# Side-chain swaps in a minibinder against a Methanosarcinales CRISPR-associated protein

The starting design was a 66-residue helical minibinder set against a CRISPR-associated protein from Methanosarcinales, or possibly one domain of it.

Target: MVKYESYKVTIEFTRRVVGALPKNPDVIDAWAQARAKKNNRTEEEAREIAEKIKEEVQADVVEKSWVCFKSDDTGLYLEDRNIKAMLRECATTLGTFRGTGSVAKRQTFQHGLFVEPERIYFMRDGKPITEPDGQQERAIHVMTAMGPRDSLKREDYIDLPASIEFRIDVVVQTDRKQAFITEDILREWFDLGQRIGLGGSRSQQFGKFKVVSFEKV

Starting binder: DYIEAIAQEIYDNKNFWADPDGAVDYKAFVRDWYGELAGEVFSAATDDDGDMNYEEIRDALRRAFQ

The predicted pose of the binder on its target:
Amino acid sequence: MVKYESYKVTIEFTRRVVGALPKNPDVIDAWAQARAKKNNRTEEEAREIAEKIKEEVQADVVEKSWVCFKSDDTGLYLEDRNIKAMLRECATTLGTFRGTGSVAKRQTFQHGLFVEPERIYFMRDGKPITEPDGQQERAIHVMTAMGPRDSLKREDYIDLPASIEFRIDVVVQTDRKQAFITEDILREWFDLGQRIGLGGSRSQQFGKFKVVSFEKV
Amino acid sequence: DYIEAIAQEIYDNKNFWADPDGAVDYKAFVRDWYGELAGEVFSAATDDDGDMNYEEIRDALRRAFQ
């Protein structure tokens, strides 16, 4: 018998959130083709992946260096996997999966935590944010066939105030395994997560947040 | 130092680029924008056992560029 505990979490960003996905359809096409070749995928599969990405980022003929957020008719969003990836980084950094049988603890984390909904909209004044607040430019270093060079990256951003809300379901009991993710551990992960941040360009002081509500539901 | 700058870009964005469900693989994007070795380090940094912090990514890139 699998038992869950659920928590409703509300985050308010304390710093601007920056996008990181390409917006230009030619860049997206090149991605999908390169990846299909490496993974022995067909050209049809590559095209399907590219079309999905183009829809999710609202692709447009813009500068190739432009990066953005995913969006739909409701607004700009993060995905459940973005929250899970941040928490996983927190768990790894804090070593909270260590104990008896390290492989079992890693596997339990991978299958012991679920985030809902899939699309987590950025909110302002109770309404979804429907477009980025602006763009910023930042110099980056890249490696080319001719060696390293400087390049310019254009980043959509969401400014303050902005918040997100989501639910986390944690497996607390199974018939055969002791659960490793407790409420205290989850809170510790979010405490670290406030400094690690969400979104792109995190070490540039972007995407940091405060947990303003953490309620068992 | 280009290695440190590239490591910082990978660390800063890896969680945004990762696709643990396998539906979209962003490794090729990292490779095309930040170089082939950066893509290999990104792949290691985002697998189930290989979440890397900045220092681990930087050190991996330094070893790759020896």

The binder's first helix ran from the target's His141 past its Ser201–Ser203 loop to Glu89 and Ala20. The second helix lay near the target's Trp31, while binder loops reached Arg81 and Arg88. All structures and binding effects here came from computation, not measurement. Each trial was compared with the parent, meaning the best design up to that point.

## Trial 1: Y11M + D12T + D49A

Y11M + D12T + D49A gave a large predicted loss. The parent's Tyr11 hydrogen-bonded to the target's Glu89, and Asp12 to Ser203, while Asp49 had no steady partner. Methionine lacks tyrosine's hydroxyl and threonine lacks aspartate's charge, so either may have mattered. The variant could not be placed reliably, leaving its contacts unknown.

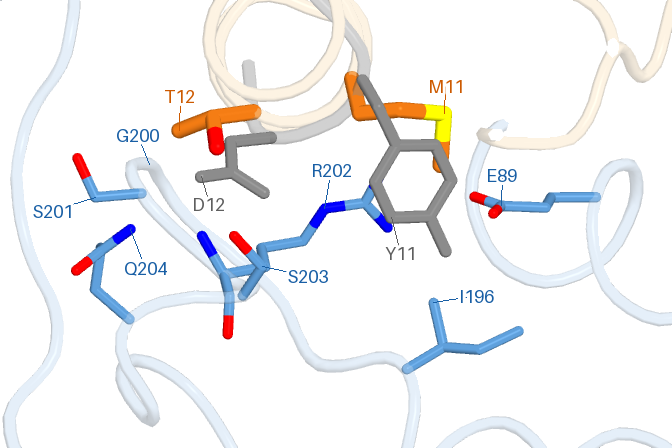
D12T + Y11M laid onto the parent's pose, with old side chains gray, new ones orange and target residues, including Glu89 and Ser201–Ser203, blue. Only one of the repeated predictions is pictured each time, with dashes for its possible hydrogen bonds; some don't hold up in repeat predictions, and the text doesn't count them.

## Trial 2: Y11K

On its own, Y11K brought a predicted loss, with no dependable pose. Lysine might seem a natural partner for the target's Glu89, but tyrosine had packed against that residue as well as hydrogen-bonding to it. A flexible, positive chain near the target's Arg202 was probably a poor replacement for the ring.

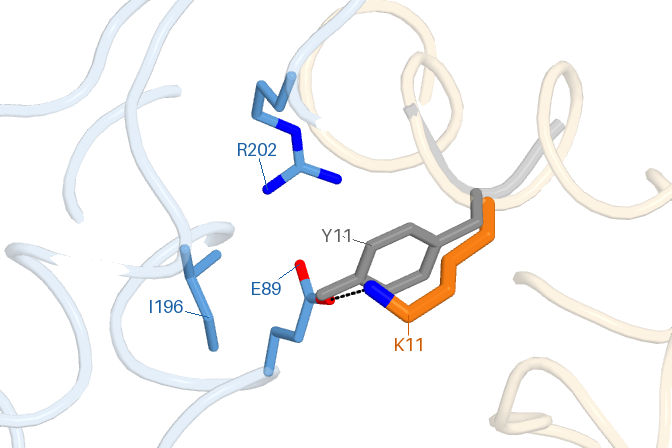
Y11K beside the target's Glu89, Ile196 and Arg202.

## Trial 3: Y11E + D12Q + Y26Q

A large predicted loss followed Y11E + D12Q + Y26Q, and the binding mode became uncertain. Glutamate at 11 would put a negative charge by the target's Glu89, and glutamine at 12 is longer than aspartate and neutral. The ring that Tyr26 had laid against the target's Trp31 also went, so blame could not be assigned.

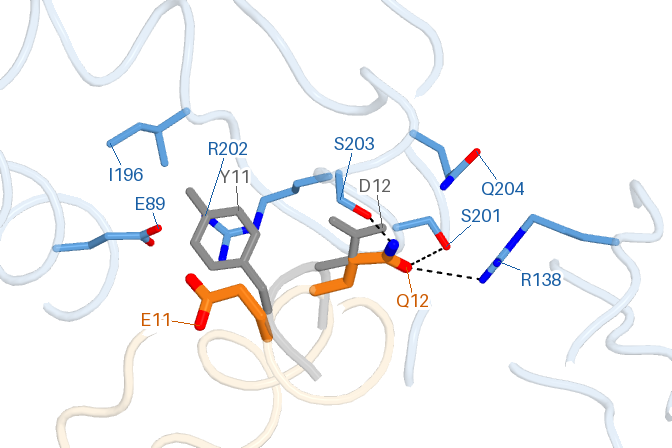
D12Q + Y11E near the target's Glu89 and Ser201–Gln204.

## Trial 4: D12N + D49E + D51N

D12N + D49E + D51N also produced a large predicted loss and no settled pose. Asparagine keeps aspartate's shape but turns one hydrogen-bond acceptor into a donor, which may have mismatched the target's Ser203. The other swaps could have contributed, particularly as the binder's Asp51 had rested on the target's Thr92.

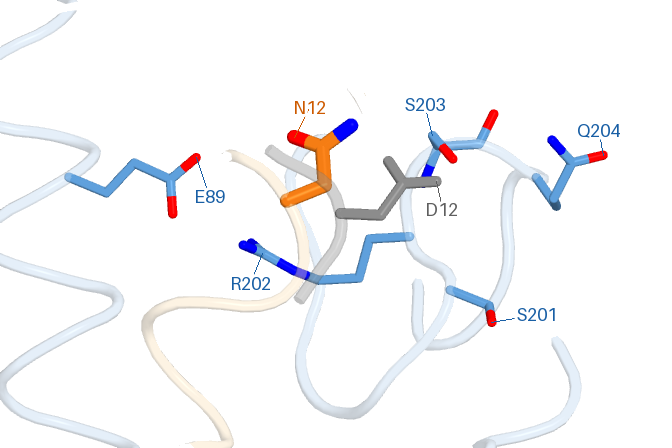
D12N at the target's Ser201–Gln204 loop, with Glu89 also drawn.

## Trial 5: N15Y

The single swap N15Y caused a large predicted loss. Asn15 had sat against the target's Ala85 and hydrogen-bonded to Glu89. A tyrosine ring was plausibly too bulky for that spot, though there was no trustworthy pose to confirm a clash.

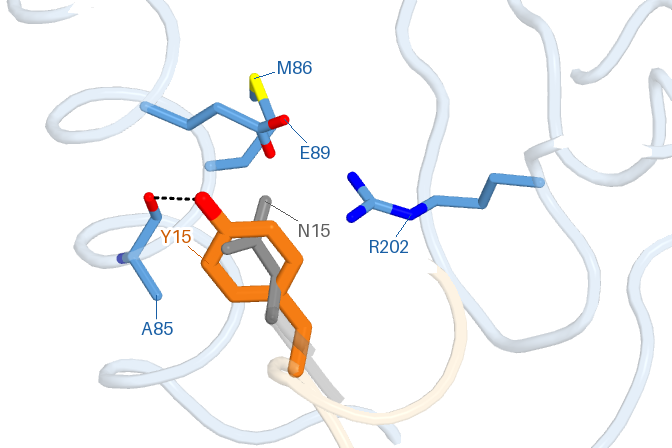
N15Y among the target's Ala85, Met86, Glu89 and Arg202.

## Trial 6: E9D + K14G + F29Y

With E9D + K14G + F29Y, the result was a predicted loss and an unresolved placement. The parent's Glu9 formed salt bridges with the target's Arg138 and Lys153, which a shorter aspartate might struggle to reach. Glycine removed the side chain that paired with the target's Glu89, and it tends to weaken helices. F29Y added a hydroxyl to a ring that had packed on the target's Pro22 and Trp31.

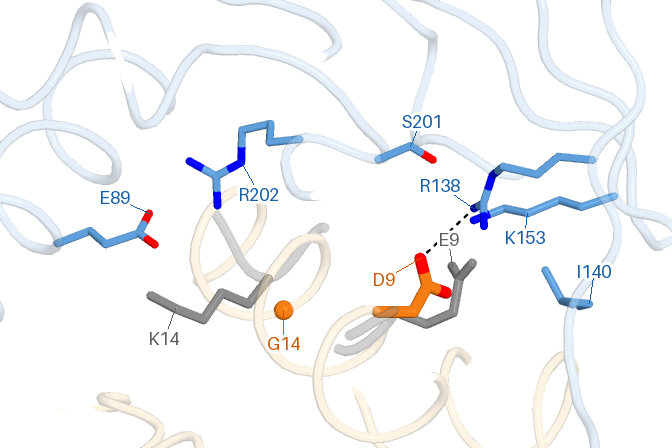
E9D + K14G with the target's Arg138, Lys153, Glu89 and Arg202.

## Trial 7: D12Y + A18G + K27E

The predicted loss from D12Y + A18G + K27E was large. Ala18 had only grazed the target's Arg81, and K27E should have relieved repulsion from its Lys38. That made the bulky tyrosine at the target's Ser201–Ser203 loop the likeliest culprit, although no clear pose emerged.

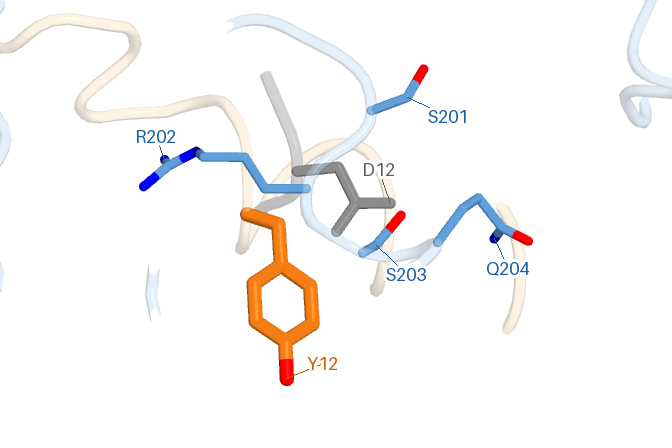
D12Y against the target's Ser201, Arg202, Ser203 and Gln204.

## Trial 8: D12T + W33F

D12T + W33F led to a large predicted loss, again without a credible pose. Besides giving up the carboxylate at 12, it shrank the ring that had covered the target's Lys64, Ser65 and Val67. Either change could have loosened the fit.

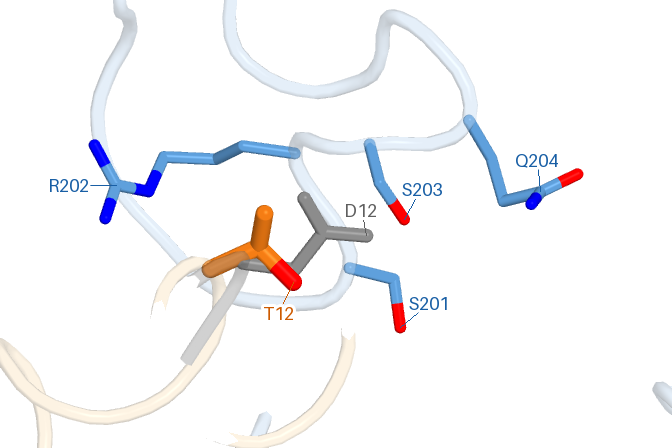
D12T next to the target's Ser201–Gln204.

## Trial 9: N15P + F29V + D47N

For N15P + F29V + D47N, a large loss was predicted and the position on the target was unclear. Proline could not repeat Asn15's hydrogen bond to the target's Glu89 and may have distorted the first helix. Valine offered less surface than Phe29 to the target's Pro22 and Trp31, whereas Asp47 had hardly reached Arg88.

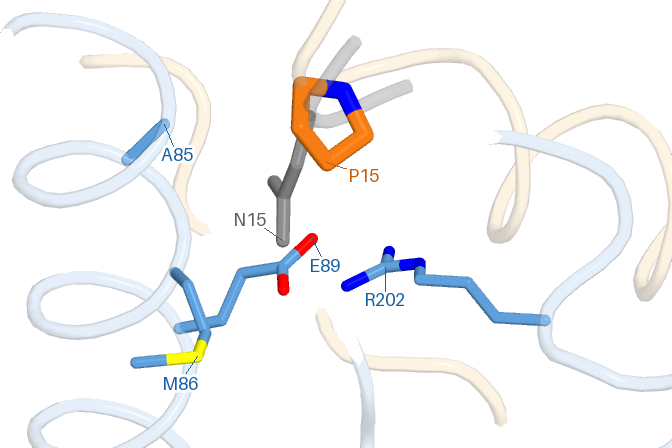
N15P near the target's Ala85, Met86, Glu89 and Arg202.

## Trial 10: D12T + Y26Q + D32S

D12T + Y26Q + D32S came out as a predicted loss, with no firm placement. The binder's Asp32 had only brushed the target's Ala30, so suspicion fell on the missing Asp12 carboxylate and Tyr26 ring. Every variant replacing Asp12 had fared worse, which suggested that it mattered, but each carried other swaps too.

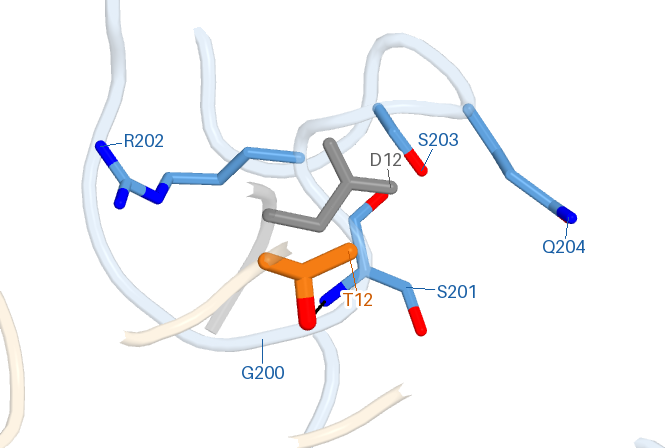
D12T beside the target's Gly200–Gln204.

## Trial 11: F16L + D48V + F65L

F16L + D48V + F65L left predicted binding essentially unchanged, and the starting design remained the parent. Leu16 kept Phe16's contacts with the target's Gly19, Ala20 and Gly199, but not Leu21 or Phe69. Val48 lost the salt bridge to the target's Arg88, and Leu65 let go of Met143.

Meanwhile, the binder's Asp12 gained a backbone hydrogen bond to the target's Ser201, and Asn15 shifted from Ala85 and Glu89 to Asn82 and Leu198. These new contacts may have offset the missing ones.

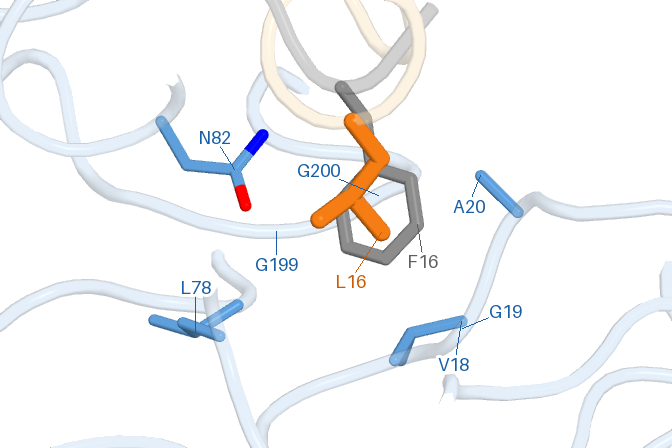
F16L among the target's Gly19, Ala20, Leu78 and Gly199.

## Trial 12: F16M

F16M alone yielded a predicted gain and became the parent. Methionine still touched the target's Ala20 and Gly199, but traded Gly19, Leu21 and Phe69 for Leu78. Its flexible, unbranched chain probably fitted this nonpolar site better than a rigid ring. Elsewhere, the binder's Asp21 gained a hydrogen bond to the target's Gln110, and Asp51 moved from Thr92 to Lys105.

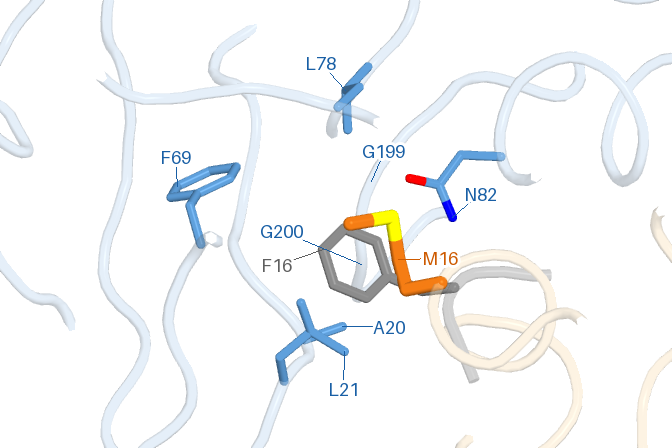
F16M with the target's Ala20, Leu21, Phe69, Leu78 and Gly199.

## Trial 13: Y2F + D32I + Y34F

Y2F + D32I + Y34F delivered a predicted gain, and all three were carried forward. The ring at 2 stayed on the target's Pro148 and exchanged His141 for Met143. Ile32 replaced a hydrogen bond to the backbone of the target's Trp31 with packing on Ala30 and Trp31. Phe34 settled against the target's Val142 and Met143, where Tyr34 had made only glancing contact in the parent.

Each swap removed a polar group beside largely nonpolar target surface. That could explain the gain, but none was tested alone.

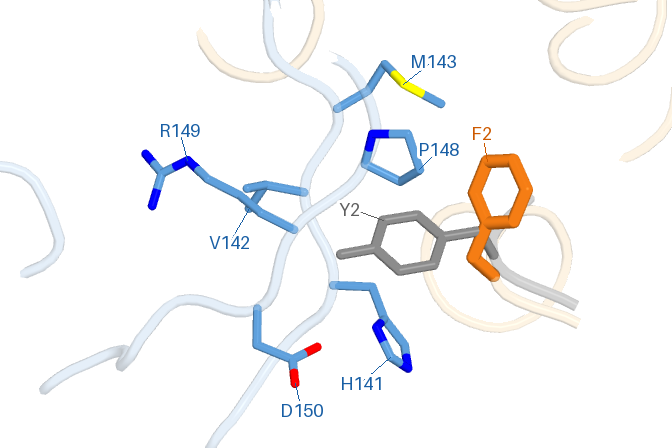
Y2F by the target's His141, Val142, Met143 and Pro148.

## Trial 14: A5I + K14L

A5I + K14L resulted in a large predicted loss and was dropped. Leu14 still touched the target's Glu89 but could not form a salt bridge, and relief from the like-charged Arg202 apparently did not compensate. Ile5 packed on the target's His141 as alanine had, yet the binder's Ile6 lost contact with His141 and Val142. The missing charge, the extra bulk or both may have been responsible.

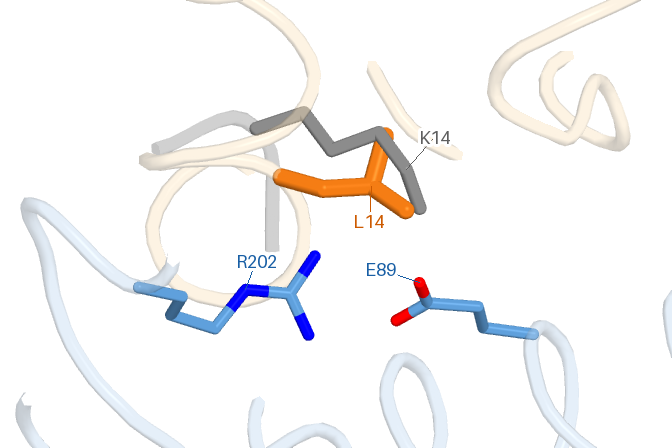
K14L near the target's Glu89 and Arg202.

## Trial 15: W17Y + V41A

A predicted gain came with W17Y + V41A, making this the next parent. Tyr17 preserved tryptophan's hydrogen bond to the backbone of the target's Ala20 and its packing on Pro22 and Trp31, and added packing on Ala20 and Leu21. The binder's Gln8 and Asp12 also picked up hydrogen bonds to the target's Ser203 and Ser201, respectively. The smaller ring may have seated better, but an indirect effect of V41A, which made no steady target contact, could not be excluded.

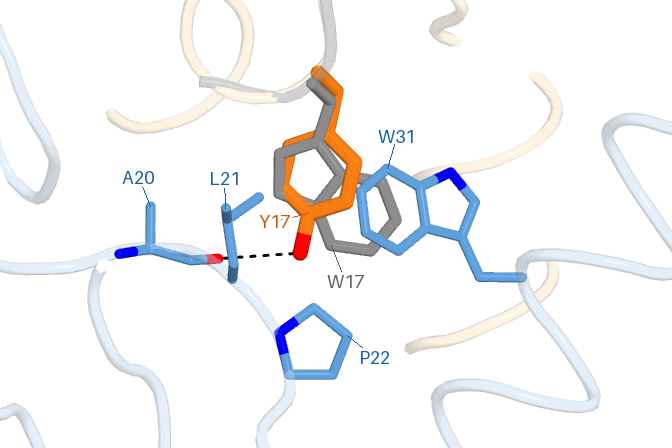
W17Y against the target's Ala20, Leu21, Pro22 and Trp31.

## Trial 16: A60K + F65Y

A60K + F65Y registered a predicted gain, and both were kept. Position 60 had no stable target contact before or after, and Tyr65 lay on the target's Met143 as Phe65 had, so the local contacts did not explain the result. Farther away, the binder's Ala28 met the target's Ala34 and Arg35, and Asp51 hydrogen-bonded to Thr92, while salt bridges to the target's Lys38 and Arg88 disappeared.

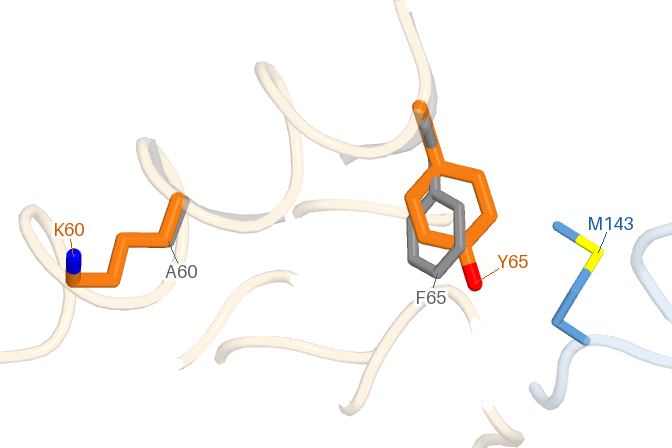
F65Y + A60K, with the target's Met143.

## Trial 17: A18L + D21E + D48R

A18L + D21E + D48R made no appreciable predicted difference, so the parent stayed. Leu18 extended alanine's packing on the target's Arg81 to Ala85, but the binder's Pro20 lost its hold on Arg81. Glu21 hydrogen-bonded to the target's Gln110 through backbone and no longer packed on it. Arg48 found no steady partner where aspartate had been marginal. These contacts seem to have been exchanged with little net benefit.

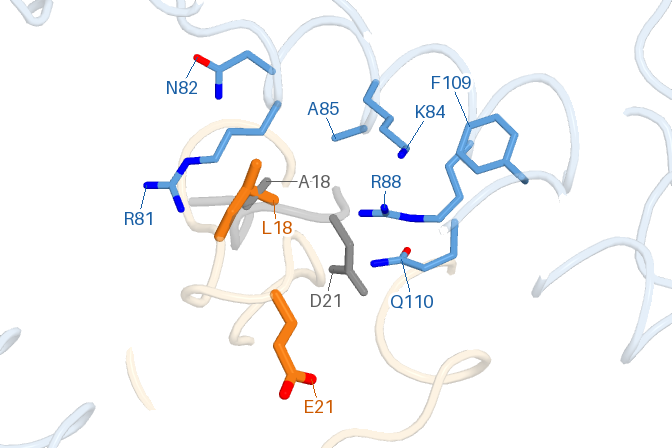
A18L + D21E near the target's Arg81, Ala85 and Gln110.

## The resulting design

The best design overall came from trial 16 and carried Y2F + F16M + W17Y + D32I + Y34F + V41A + A60K + F65Y. It showed a large predicted gain over the start, with a confidently modelled interface.

Final binder: DFIEAIAQEIYDNKNMYADPDGAVDYKAFVRIWFGELAGEAFSAATDDDGDMNYEEIRDKLRRAYQ

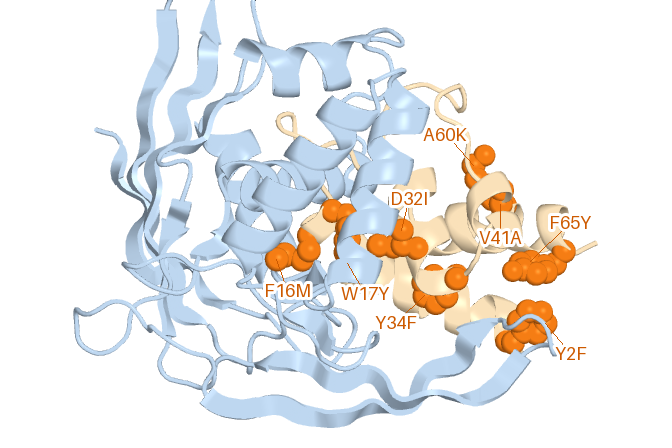
The whole final complex, with the target pale blue, the binder pale orange and side chains that differ from the start as orange spheres.

## What this target wants from a binder

The predictions favored keeping the first helix's polar core: Asp12 at the target's Ser201–Ser203 loop, Tyr11, Lys14 and Asn15 around its Glu89, and Glu9 at its Arg138 and Lys153. Only positions 11 and 15 were tested singly, so the case for the others was less direct.

Beside that core, they favored a flexible, nonpolar methionine at 16, reaching the target's Leu78. With less certainty, they supported tyrosine at 17 along the target's Ala20–Pro22, isoleucine at 32 on its Ala30 and Trp31, and aromatic rings at 2, 34 and 65 around its Met143.

The changes to avoid, by these predictions, were lysine at 11, a bulky ring at 15, and probably any replacement of Asp12 or loss of the positive charge at 14.